# Mutating a nanobody against a Micrococcales CdiI protein

The target is a CdiI immunity protein domain-containing protein from Micrococcales.

Target sequence: MGERHGKSRPRREDPISYFGAAYFHQDYDLEASEPLGVVRNFAGSVNEETISSLRREIVRLLADAQDEDALAHRWINEADSYYDPRDDGISLRDWFESVVRVLDGRE

Starting nanobody, numbered sequentially along the chain: QVQLQESGGGLVQPGGSLRLSCAASGDVSSIKIMGWYRQSPGKQRELVATIASSGFTIHVYSVKGRFTISRENAKNAWYLQMNSLKPEDTGVYYCHATLRGKRTSWGQGTQVTVSS

Predicted starting complex, target first:
């Protein structure tokens, strides 16, 4: 949530919440056989501005989060993601770092 | 729950247009994101476009500039305007909603066939 002196900009959709709700809904596995496959489909199918917005917010989250519980709350509870990386033995930090690598074209 | 019903599919020649409609009923205020997916035989279902309750939209590259997702709040209806259709667009198109509480709803699907 941002605030500007003297004028308000229209709020933009929160990139992490949109990503979790739109791409990691209950049936996310219809689109790809593994969770990072969903991320690759997103990165290959949307414009660079959308990718950059999501990447930037994830990097900010990783810098600001106090612990795994904070990351989990953001991804599972706030973003409404149906995919919990911990069920695969993957920490939320490792999950978000993997997402960033895919968005960067590194995986 | 939310019920979704698609309409507007059909047979069309390459270069033609169709408008798909998705009517929602039930607890429609719980809808966070509406989307259109499509599926060709033997392939995985793929996202085509989404629209959030804020009006923010995303279209995948394969349809950008040709397809437009929109909504009509007064009718609890969402649309996919499909222009410049190609044989590759052939498939069953599904309306999909993500709801508060991580729930989802799907329509029954409508067939779009693009063929000479």
């Amino acid at each position: 949530m941002g605030e500007r002196h003297g004028k308000s900009r229209p709020r933009r959709e929160d990139p992490i919440s949109y990503f979790g709700a739109a791409y990691f809904h209950q049936d996310y596995d219809l689109e790809a056989s593994e969770p990072l496959g969903v991320v690759r489909n997103f990165a290959g199918s949307v414009n660079e501005e959308t990718i950059s917005s999501l990447r930037r917010e994830i990097v900010r989250l990783l810098a600001d989060a106090q612990d795994e519980d904070a990351l989990a709350h953001r991804w599972i509870n706030e973003a409404d993601s149906y995919y919990d990386p911990r069920d695969d033995g993957i920490s939320l930090r490792d999950w978000f770092e993997s997402v960033v690598r895919v968005l960067d074209g590194r995986e | 729950q939310v019920q979704l019903q698609e309409s507007g599919g059909g047979l069309v020649q390459p270069g033609g247009s169709l408008r798909l409609s998705c009517a929602a009923s039930g607890d429609v205020s719980s809808i966070k994101i509406m989307g259109w997916y499509r599926q060709s035989p033997g392939k995985q279902r793929e996202l085509v476009a989404t629209i959030a309750s804020s009006g923010f939209t995303i279209h995948v590259y394969s349809v950008k500039g040709r397809f437009t997702i929109s909504r009509e709040n007064a009718k609890n209806a969402w649309y996919l305007q499909m222009n410049s259709l190609k044989p590759e667009d052939t498939g069953v198109y599904y309306c999909h909603a993500t709801l508060r509480g991580k729930r989802t709803s799907w329509g029954q699907g409508t067939q779009v066939t693009v063929s000479s």

Every structure and binding outcome here comes from prediction rather than measurement.

## 1. T50I

Following T50I, the complex shows far poorer predicted binding than the starting design. The binder's Thr50, in CDR2, hydrogen-bonds to target Tyr18, and with isoleucine there the nanobody cannot be placed reliably. Both side chains are β-branched, so the lost hydroxyl is the likely cause, though extra bulk may contribute.

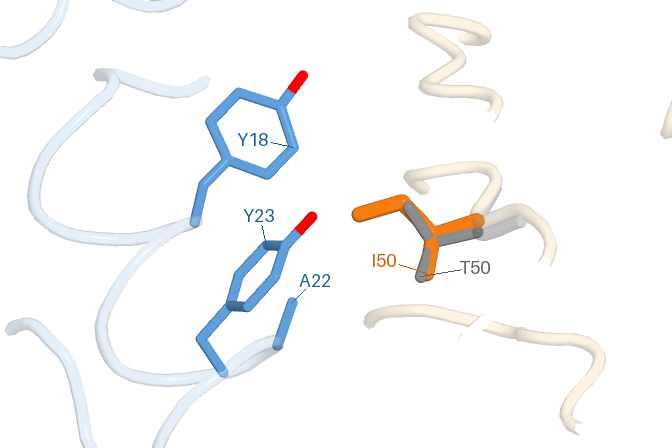
T50I beside target Tyr18, Ala22 and Tyr23, with the old side chain gray, the new one orange and target residues blue. Only one of the repeated predictions is pictured each time, with dashes for its possible hydrogen bonds; only those that persist from model to model count as bonds in the text.

## 2. F56L

F56L appears detrimental to predicted binding. In CDR2, leucine meets the same target residues as phenylalanine, Glu13 and Tyr18, but framework Tyr61 loses touch with target Val46 and Asn47. The smaller side chain may let the nanobody settle differently.

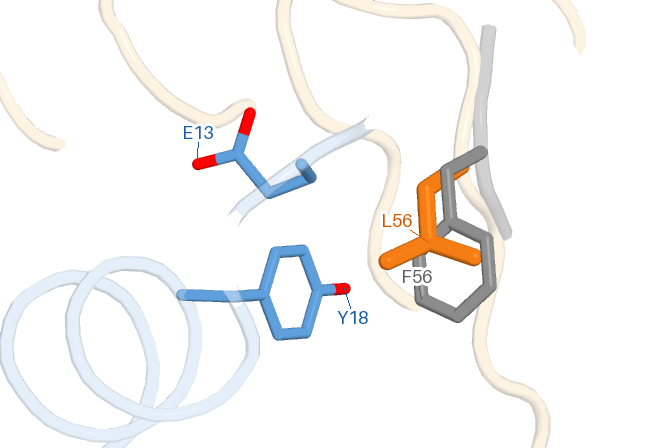
F56L with target Glu13 and Tyr18.

## 3. I58T

The predicted effect of I58T on binding is unfavorable. CDR2's Ile58 lies against target Tyr18 and Val46, whereas the threonine design has no dependable binding mode. A shorter, polar side chain probably suits this hydrophobic patch poorly.

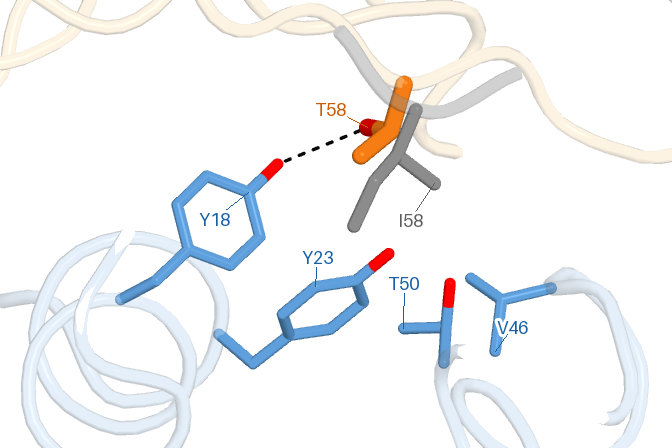
I58T among target Tyr18, Tyr23, Val46 and Thr50.

## 4. I33F and T50M

The design with I33F and T50M is a large predicted step back, and its placement is uncertain. Originally, CDR1's Ile33 fits against target Tyr18, Ala21 and Ala22, where a ring could be crowded. Methionine also removes binder Thr50's hydrogen bond to Tyr18, so either mutation could be responsible.

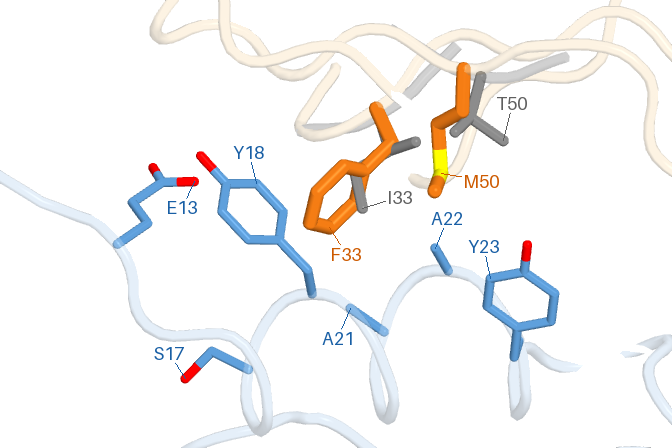
I33F and T50M near target Tyr18, Ala21, Ala22 and Tyr23.

## 5. S54V and R103K

When S54V and R103K are introduced, predicted binding declines, and no convincing complex forms. Valine cannot make the hydrogen bond from CDR2's Ser54 to target Glu13. CDR3's Arg103 only grazes target Gln26, and lysine keeps its charge, so I suspect position 54 without being able to separate the two.

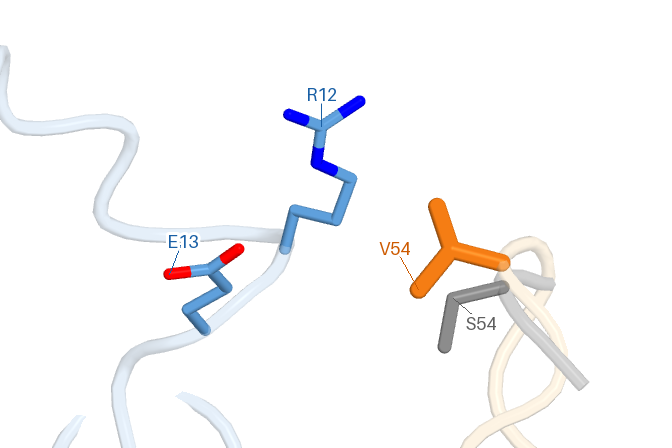
S54V beside target Arg12 and Glu13.

## 6. A52T and S54D

Carrying A52T and S54D, the nanobody is predicted to outperform the starting design. In CDR2, position 54 trades its hydrogen bond with target Glu13 for one to the backbone of Arg12, and rests against that residue. An aspartate plausibly suits this arginine-rich target loop.

There are losses too: Thr52 has no consistent partner where alanine touched target Tyr18, and binder Phe56 leaves Glu13 and Tyr18. Neither mutation can be credited alone, and both go forward in what is now the current lead.

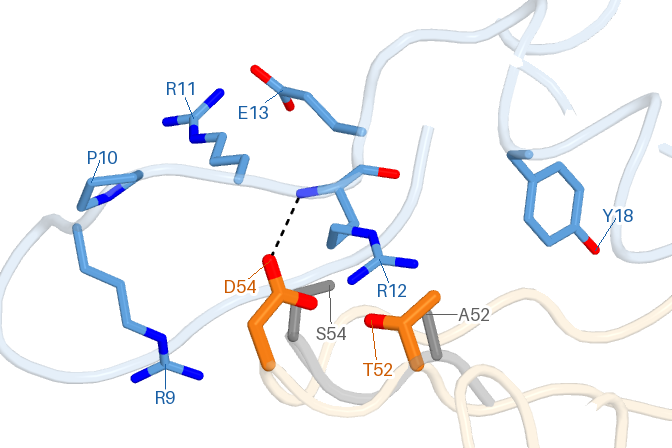
S54D and A52T with target Arg9 through Glu13, and Tyr18.

## 7. R100W and T104N

Following R100W and T104N, both in CDR3, the complex shows improved predicted binding. Arg100 has no regular partner, and tryptophan only brushes target Asp80. Asn104 keeps threonine's hydrogen bond to target Asp27 but gives up contact with His25 and Gln26, while binder Lys32 gains contact with target Ala21. These small shifts do not clearly explain the gain. Both mutations join the current lead.

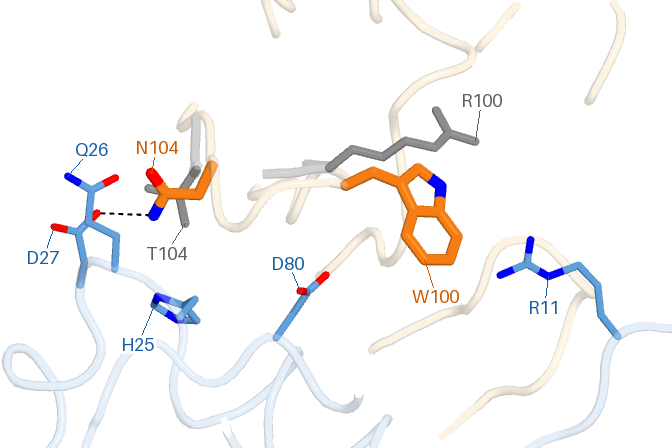
T104N and R100W near target His25, Gln26, Asp27 and Asp80.

## 8. T50A and T52G

T50A with T52G appears highly detrimental to predicted binding, leaving the complex ill-defined. Alanine removes binder Thr50's hydrogen bond and close fit with target Tyr18. Glycine removes Thr52's now faint contacts with Glu13 and Tyr18 and may loosen CDR2. The result is consistent with position 50 needing its hydroxyl, though only T50I tests that position alone.

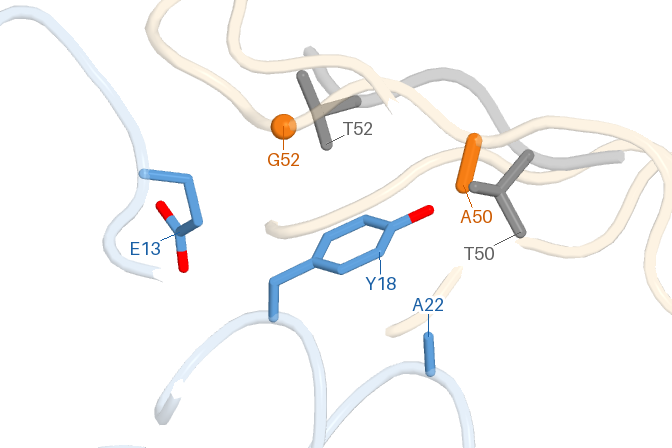
T50A and T52G with target Glu13, Tyr18 and Ala22.

## 9. F56N and K102I

The predicted effect of F56N with K102I is strongly unfavorable, with no trustworthy placement. Binder Phe56 has no lasting target contact in the current lead. CDR3's Lys102, however, hydrogen-bonds to the backbone of target Ile76 and lies along Ile76 and Asp80. Isoleucine has neither the reach nor the amino group, which makes it the likelier culprit.

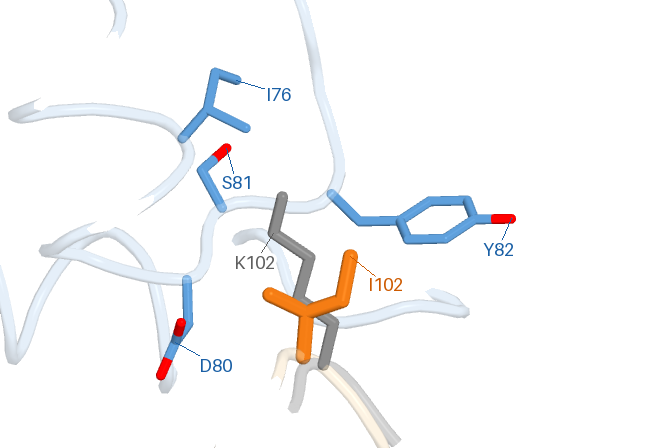
K102I near target Ile76, Asp80, Ser81 and Tyr82.

## 10. K32Y and S53Y

The K32Y and S53Y design is a severe predicted regression from the current lead, and its orientation is unresolved. CDR1's Lys32 touches target Ala21 and forms a salt bridge with Asp80, which neutral tyrosine cannot reproduce. CDR2's Ser53 has no settled contact, but a large ring there could add crowding.

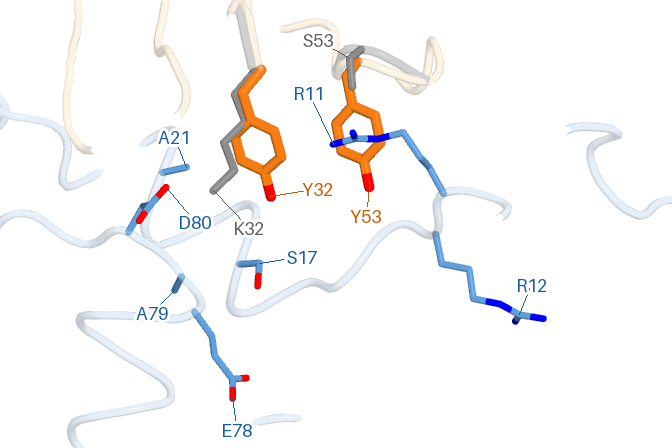
K32Y and S53Y, laid onto the earlier design's pose, near target Arg11, Arg12, Ala21 and Asp80.

## 11. K32R

When K32R is introduced, predicted binding improves. Arginine keeps lysine's contact with target Ala21 and salt bridge to Asp80, then adds a salt bridge to Glu13 and a hydrogen bond to the Glu78 backbone. Binder Lys102 also gains a salt bridge to Asp80. The long side chain and broad guanidinium group seem well suited to serving several acceptors at once. Arg32 becomes part of the current lead.

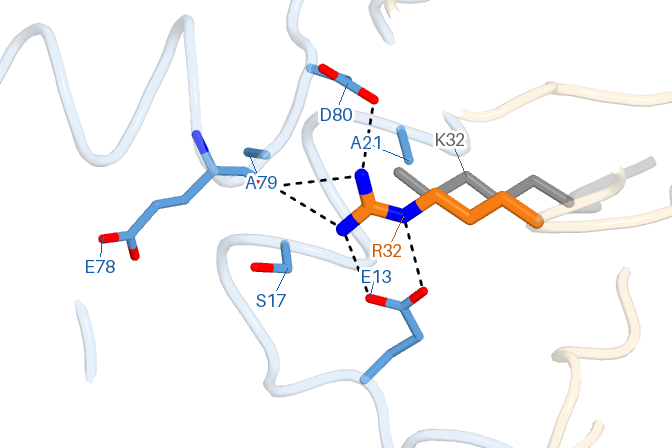
K32R among target Glu13, Ala21, Glu78 and Asp80.

## 12. R32H

Carrying R32H, the nanobody is predicted to underperform the current lead. Histidine replaces arginine's whole network with a hydrogen bond to target Glu13, and binder Lys102 loses its salt bridge to Asp80. Being shorter and mostly neutral, histidine probably cannot span the two acidic residues. Arg32 stays.

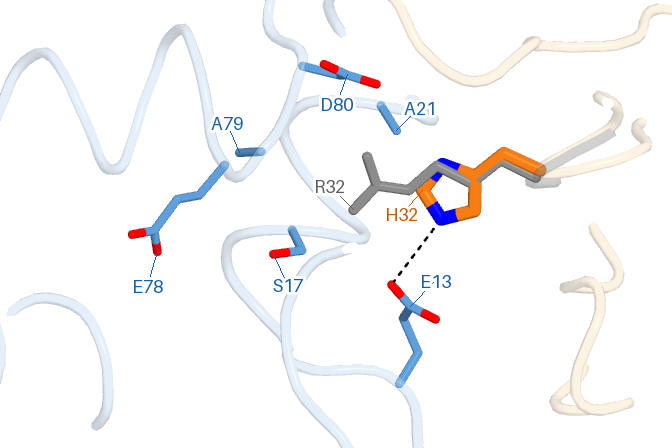
R32H with target Glu13, Ala21, Glu78 and Asp80.

## 13. G101P and N104R

Following G101P and N104R, predicted binding is badly impaired and the complex cannot be modelled with confidence. In CDR3, the Gly101 backbone hydrogen-bonds to target Asp80, and Asn104 to Asp27. Proline lacks a backbone NH and restricts the loop, while arginine may be too long for asparagine's place. Either could account for the result.

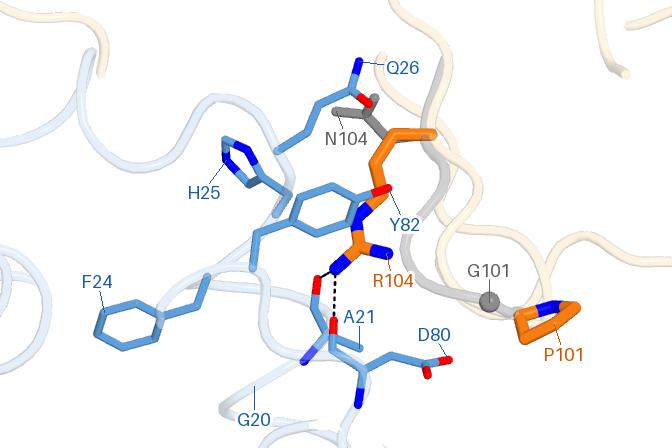
N104R and G101P near target Phe24, His25, Gln26 and Asp80.

## 14. S29N

S29N appears inconsequential for predicted binding. Neither serine nor asparagine at this CDR1 position engages the target consistently, so there is probably little to gain or lose. The current lead keeps serine.

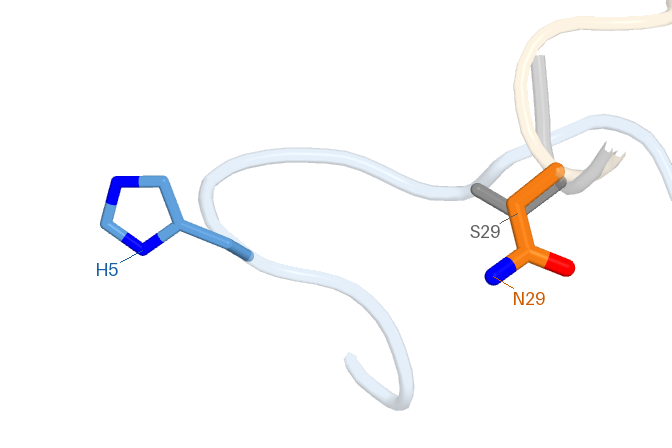
S29N with target His5.

## 15. S29G and T98D

The predicted effect of S29G with T98D is very unfavorable, and no clear binding mode emerges. Binder Ser29 has no contact to lose, though glycine could make CDR1 more flexible. CDR3's Thr98 sits against target His25. Aspartate there removes a methyl group and brings negative charge toward an already acidic surface, which seems the likelier problem.

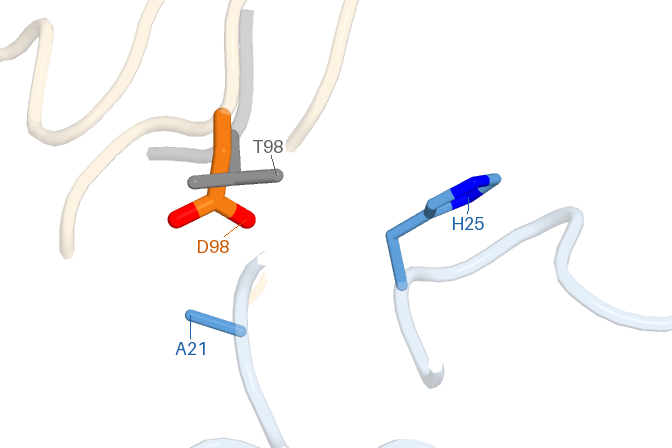
T98D beside target Ala21 and His25.

## 16. D54F and L99P

The design with D54F and L99P falls far behind the current lead in predicted binding. Binder Asp54 now lies along target Pro10, Arg11 and Arg12, whereas phenylalanine meets Pro10 and Glu13, and binder Phe56 returns to target Tyr18. In CDR3, proline loses leucine's slight contact with target Asp80.

The rest of CDR3 shifts as well. Thr98 leaves target His25, Gly101 loses its hydrogen bond to Asp80, and Lys102 loses its bond to the Ile76 backbone. New backbone hydrogen bonds, from Lys102 to target Tyr82 and Asn104 to Gln26, apparently do not compensate. Proline may be distorting the loop, but the loss of Asp54 could matter too.

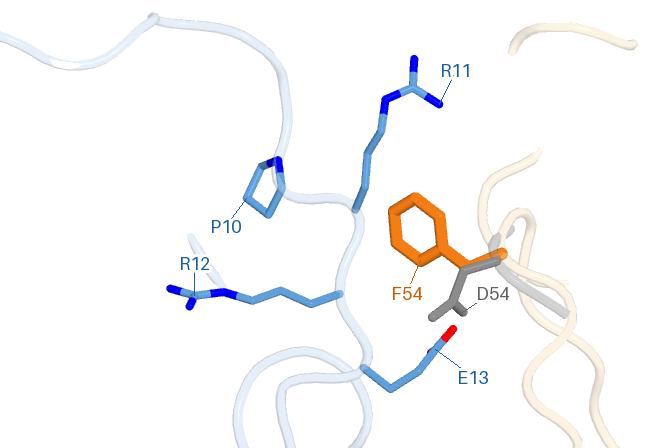
D54F against target Pro10, Arg11, Arg12 and Glu13.

## 17. I33Y and I58L

When I33Y and I58L are introduced, predicted binding drops sharply. Locally, both look productive. Tyr33 retains isoleucine's contacts with target Tyr18, Ala21 and Ala22 and adds a hydrogen bond to Glu13, while Leu58 keeps Tyr18 and reaches the target's Val46 and Thr50.

In the framework, however, Tyr37 loses its hydrogen bond to the target's Ala22 backbone, and Gln44 loses contact with Glu31. The new shapes may shift the whole nanobody, so that local gains come at the expense of the overall fit.

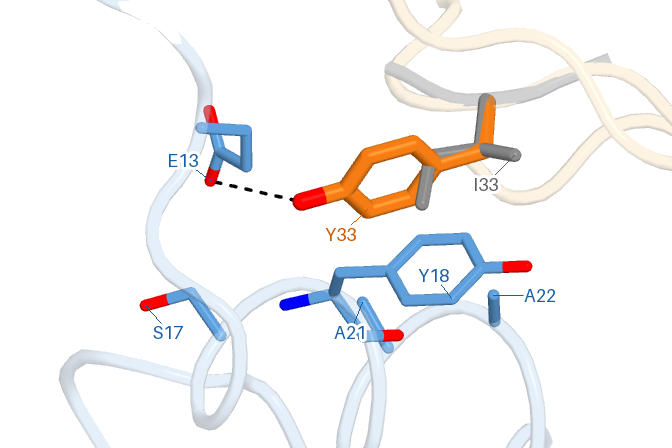
I33Y among target Glu13, Tyr18, Ala21 and Ala22.

## 18. I58G

Carrying I58G, the nanobody is predicted to bind less well than the current lead. Ile58 rests against target Tyr18, and glycine leaves nothing to hold that contact. Together with I58T, this suggests the position needs a substantial hydrophobic side chain.

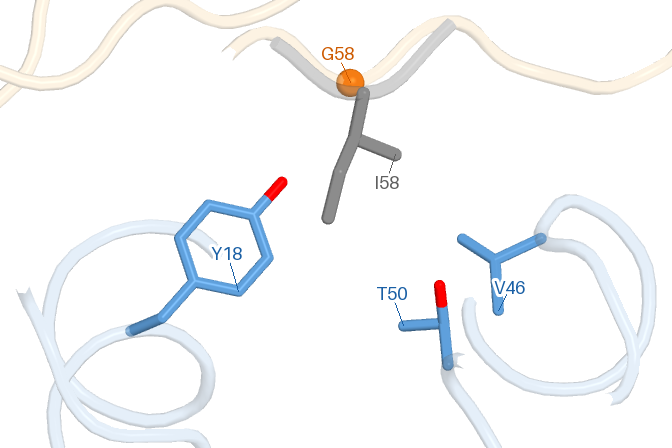
I58G near target Tyr18, Val46 and Thr50.

## 19. W100Y

Following W100Y, predicted binding is essentially unchanged. Either ring at this CDR3 position only skims target Glu13 and Asp80, so the choice of aromatic seems to matter little. The current lead keeps tryptophan.

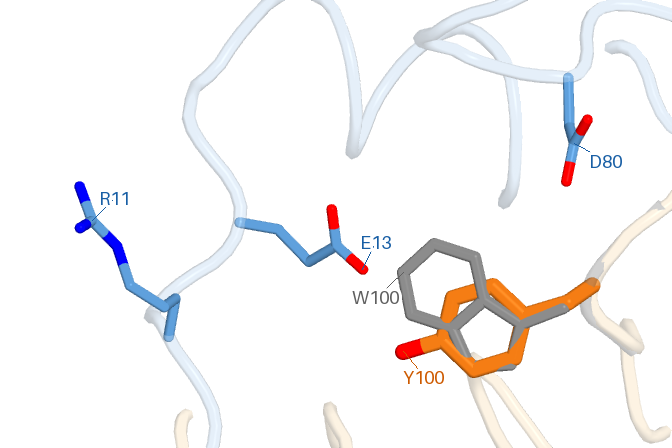
W100Y with target Arg11, Glu13 and Asp80.

## The final design

The best design overall is the one from design 11, carrying K32R, A52T, S54D, R100W and T104N. It is predicted to bind far better than the starting nanobody, and its interface is modelled with confidence.

Final sequence: QVQLQESGGGLVQPGGSLRLSCAASGDVSSIRIMGWYRQSPGKQRELVATITSDGFTIHVYSVKGRFTISRENAKNAWYLQMNSLKPEDTGVYYCHATLWGKRNSWGQGTQVTVSS

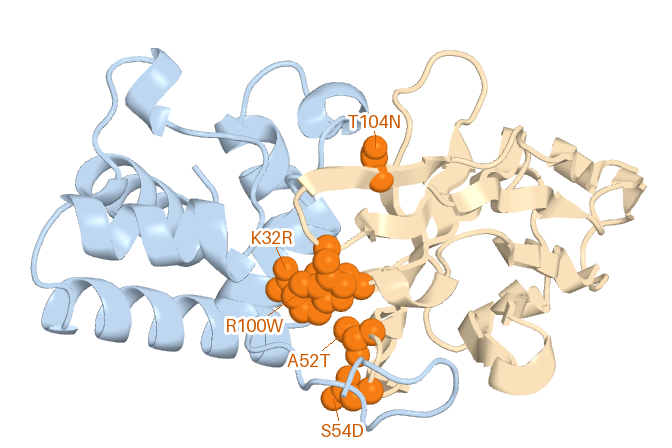
The final complex, with the target pale blue, the binder pale orange and side chains that differ from the start as orange spheres.

## What this target wants from a binder

The predictions favor long, positively charged side chains around target Asp80. Arginine at binder position 32 is the clearest gain, linking Asp80, Glu13 and the Glu78 backbone. Lys102 and the Gly101 backbone engage Asp80 too.

Around target Tyr18, they favor the binder's Thr50 for its hydrogen bond and isoleucines at 33 and 58 for a close hydrophobic fit. The CDR2 pair Thr52 and Asp54 is favored beside the target's Pro10–Glu13 loop. In CDR3, Thr98 meets target His25, and Asn104, which arrived with Trp100, offers a short polar side chain to Asp27.

The framework also carries much of the modelled interface, though it goes unmutated here. Tyr37 hydrogen-bonds to target Ala22 and His25, Trp106 to Asp27, and Tyr61 to the Ser45 backbone, while Arg45 and Leu47 lie against target Leu30 and Tyr23.

The predictions argue against isoleucine at binder position 50, small side chains at 58 and histidine at 32. Paired mutations also caution, less firmly, against aromatics at 33, aspartate at 98, proline at 99 or 101, and losing Lys102. Positions 29 and 100 tolerate the conservative swaps tried.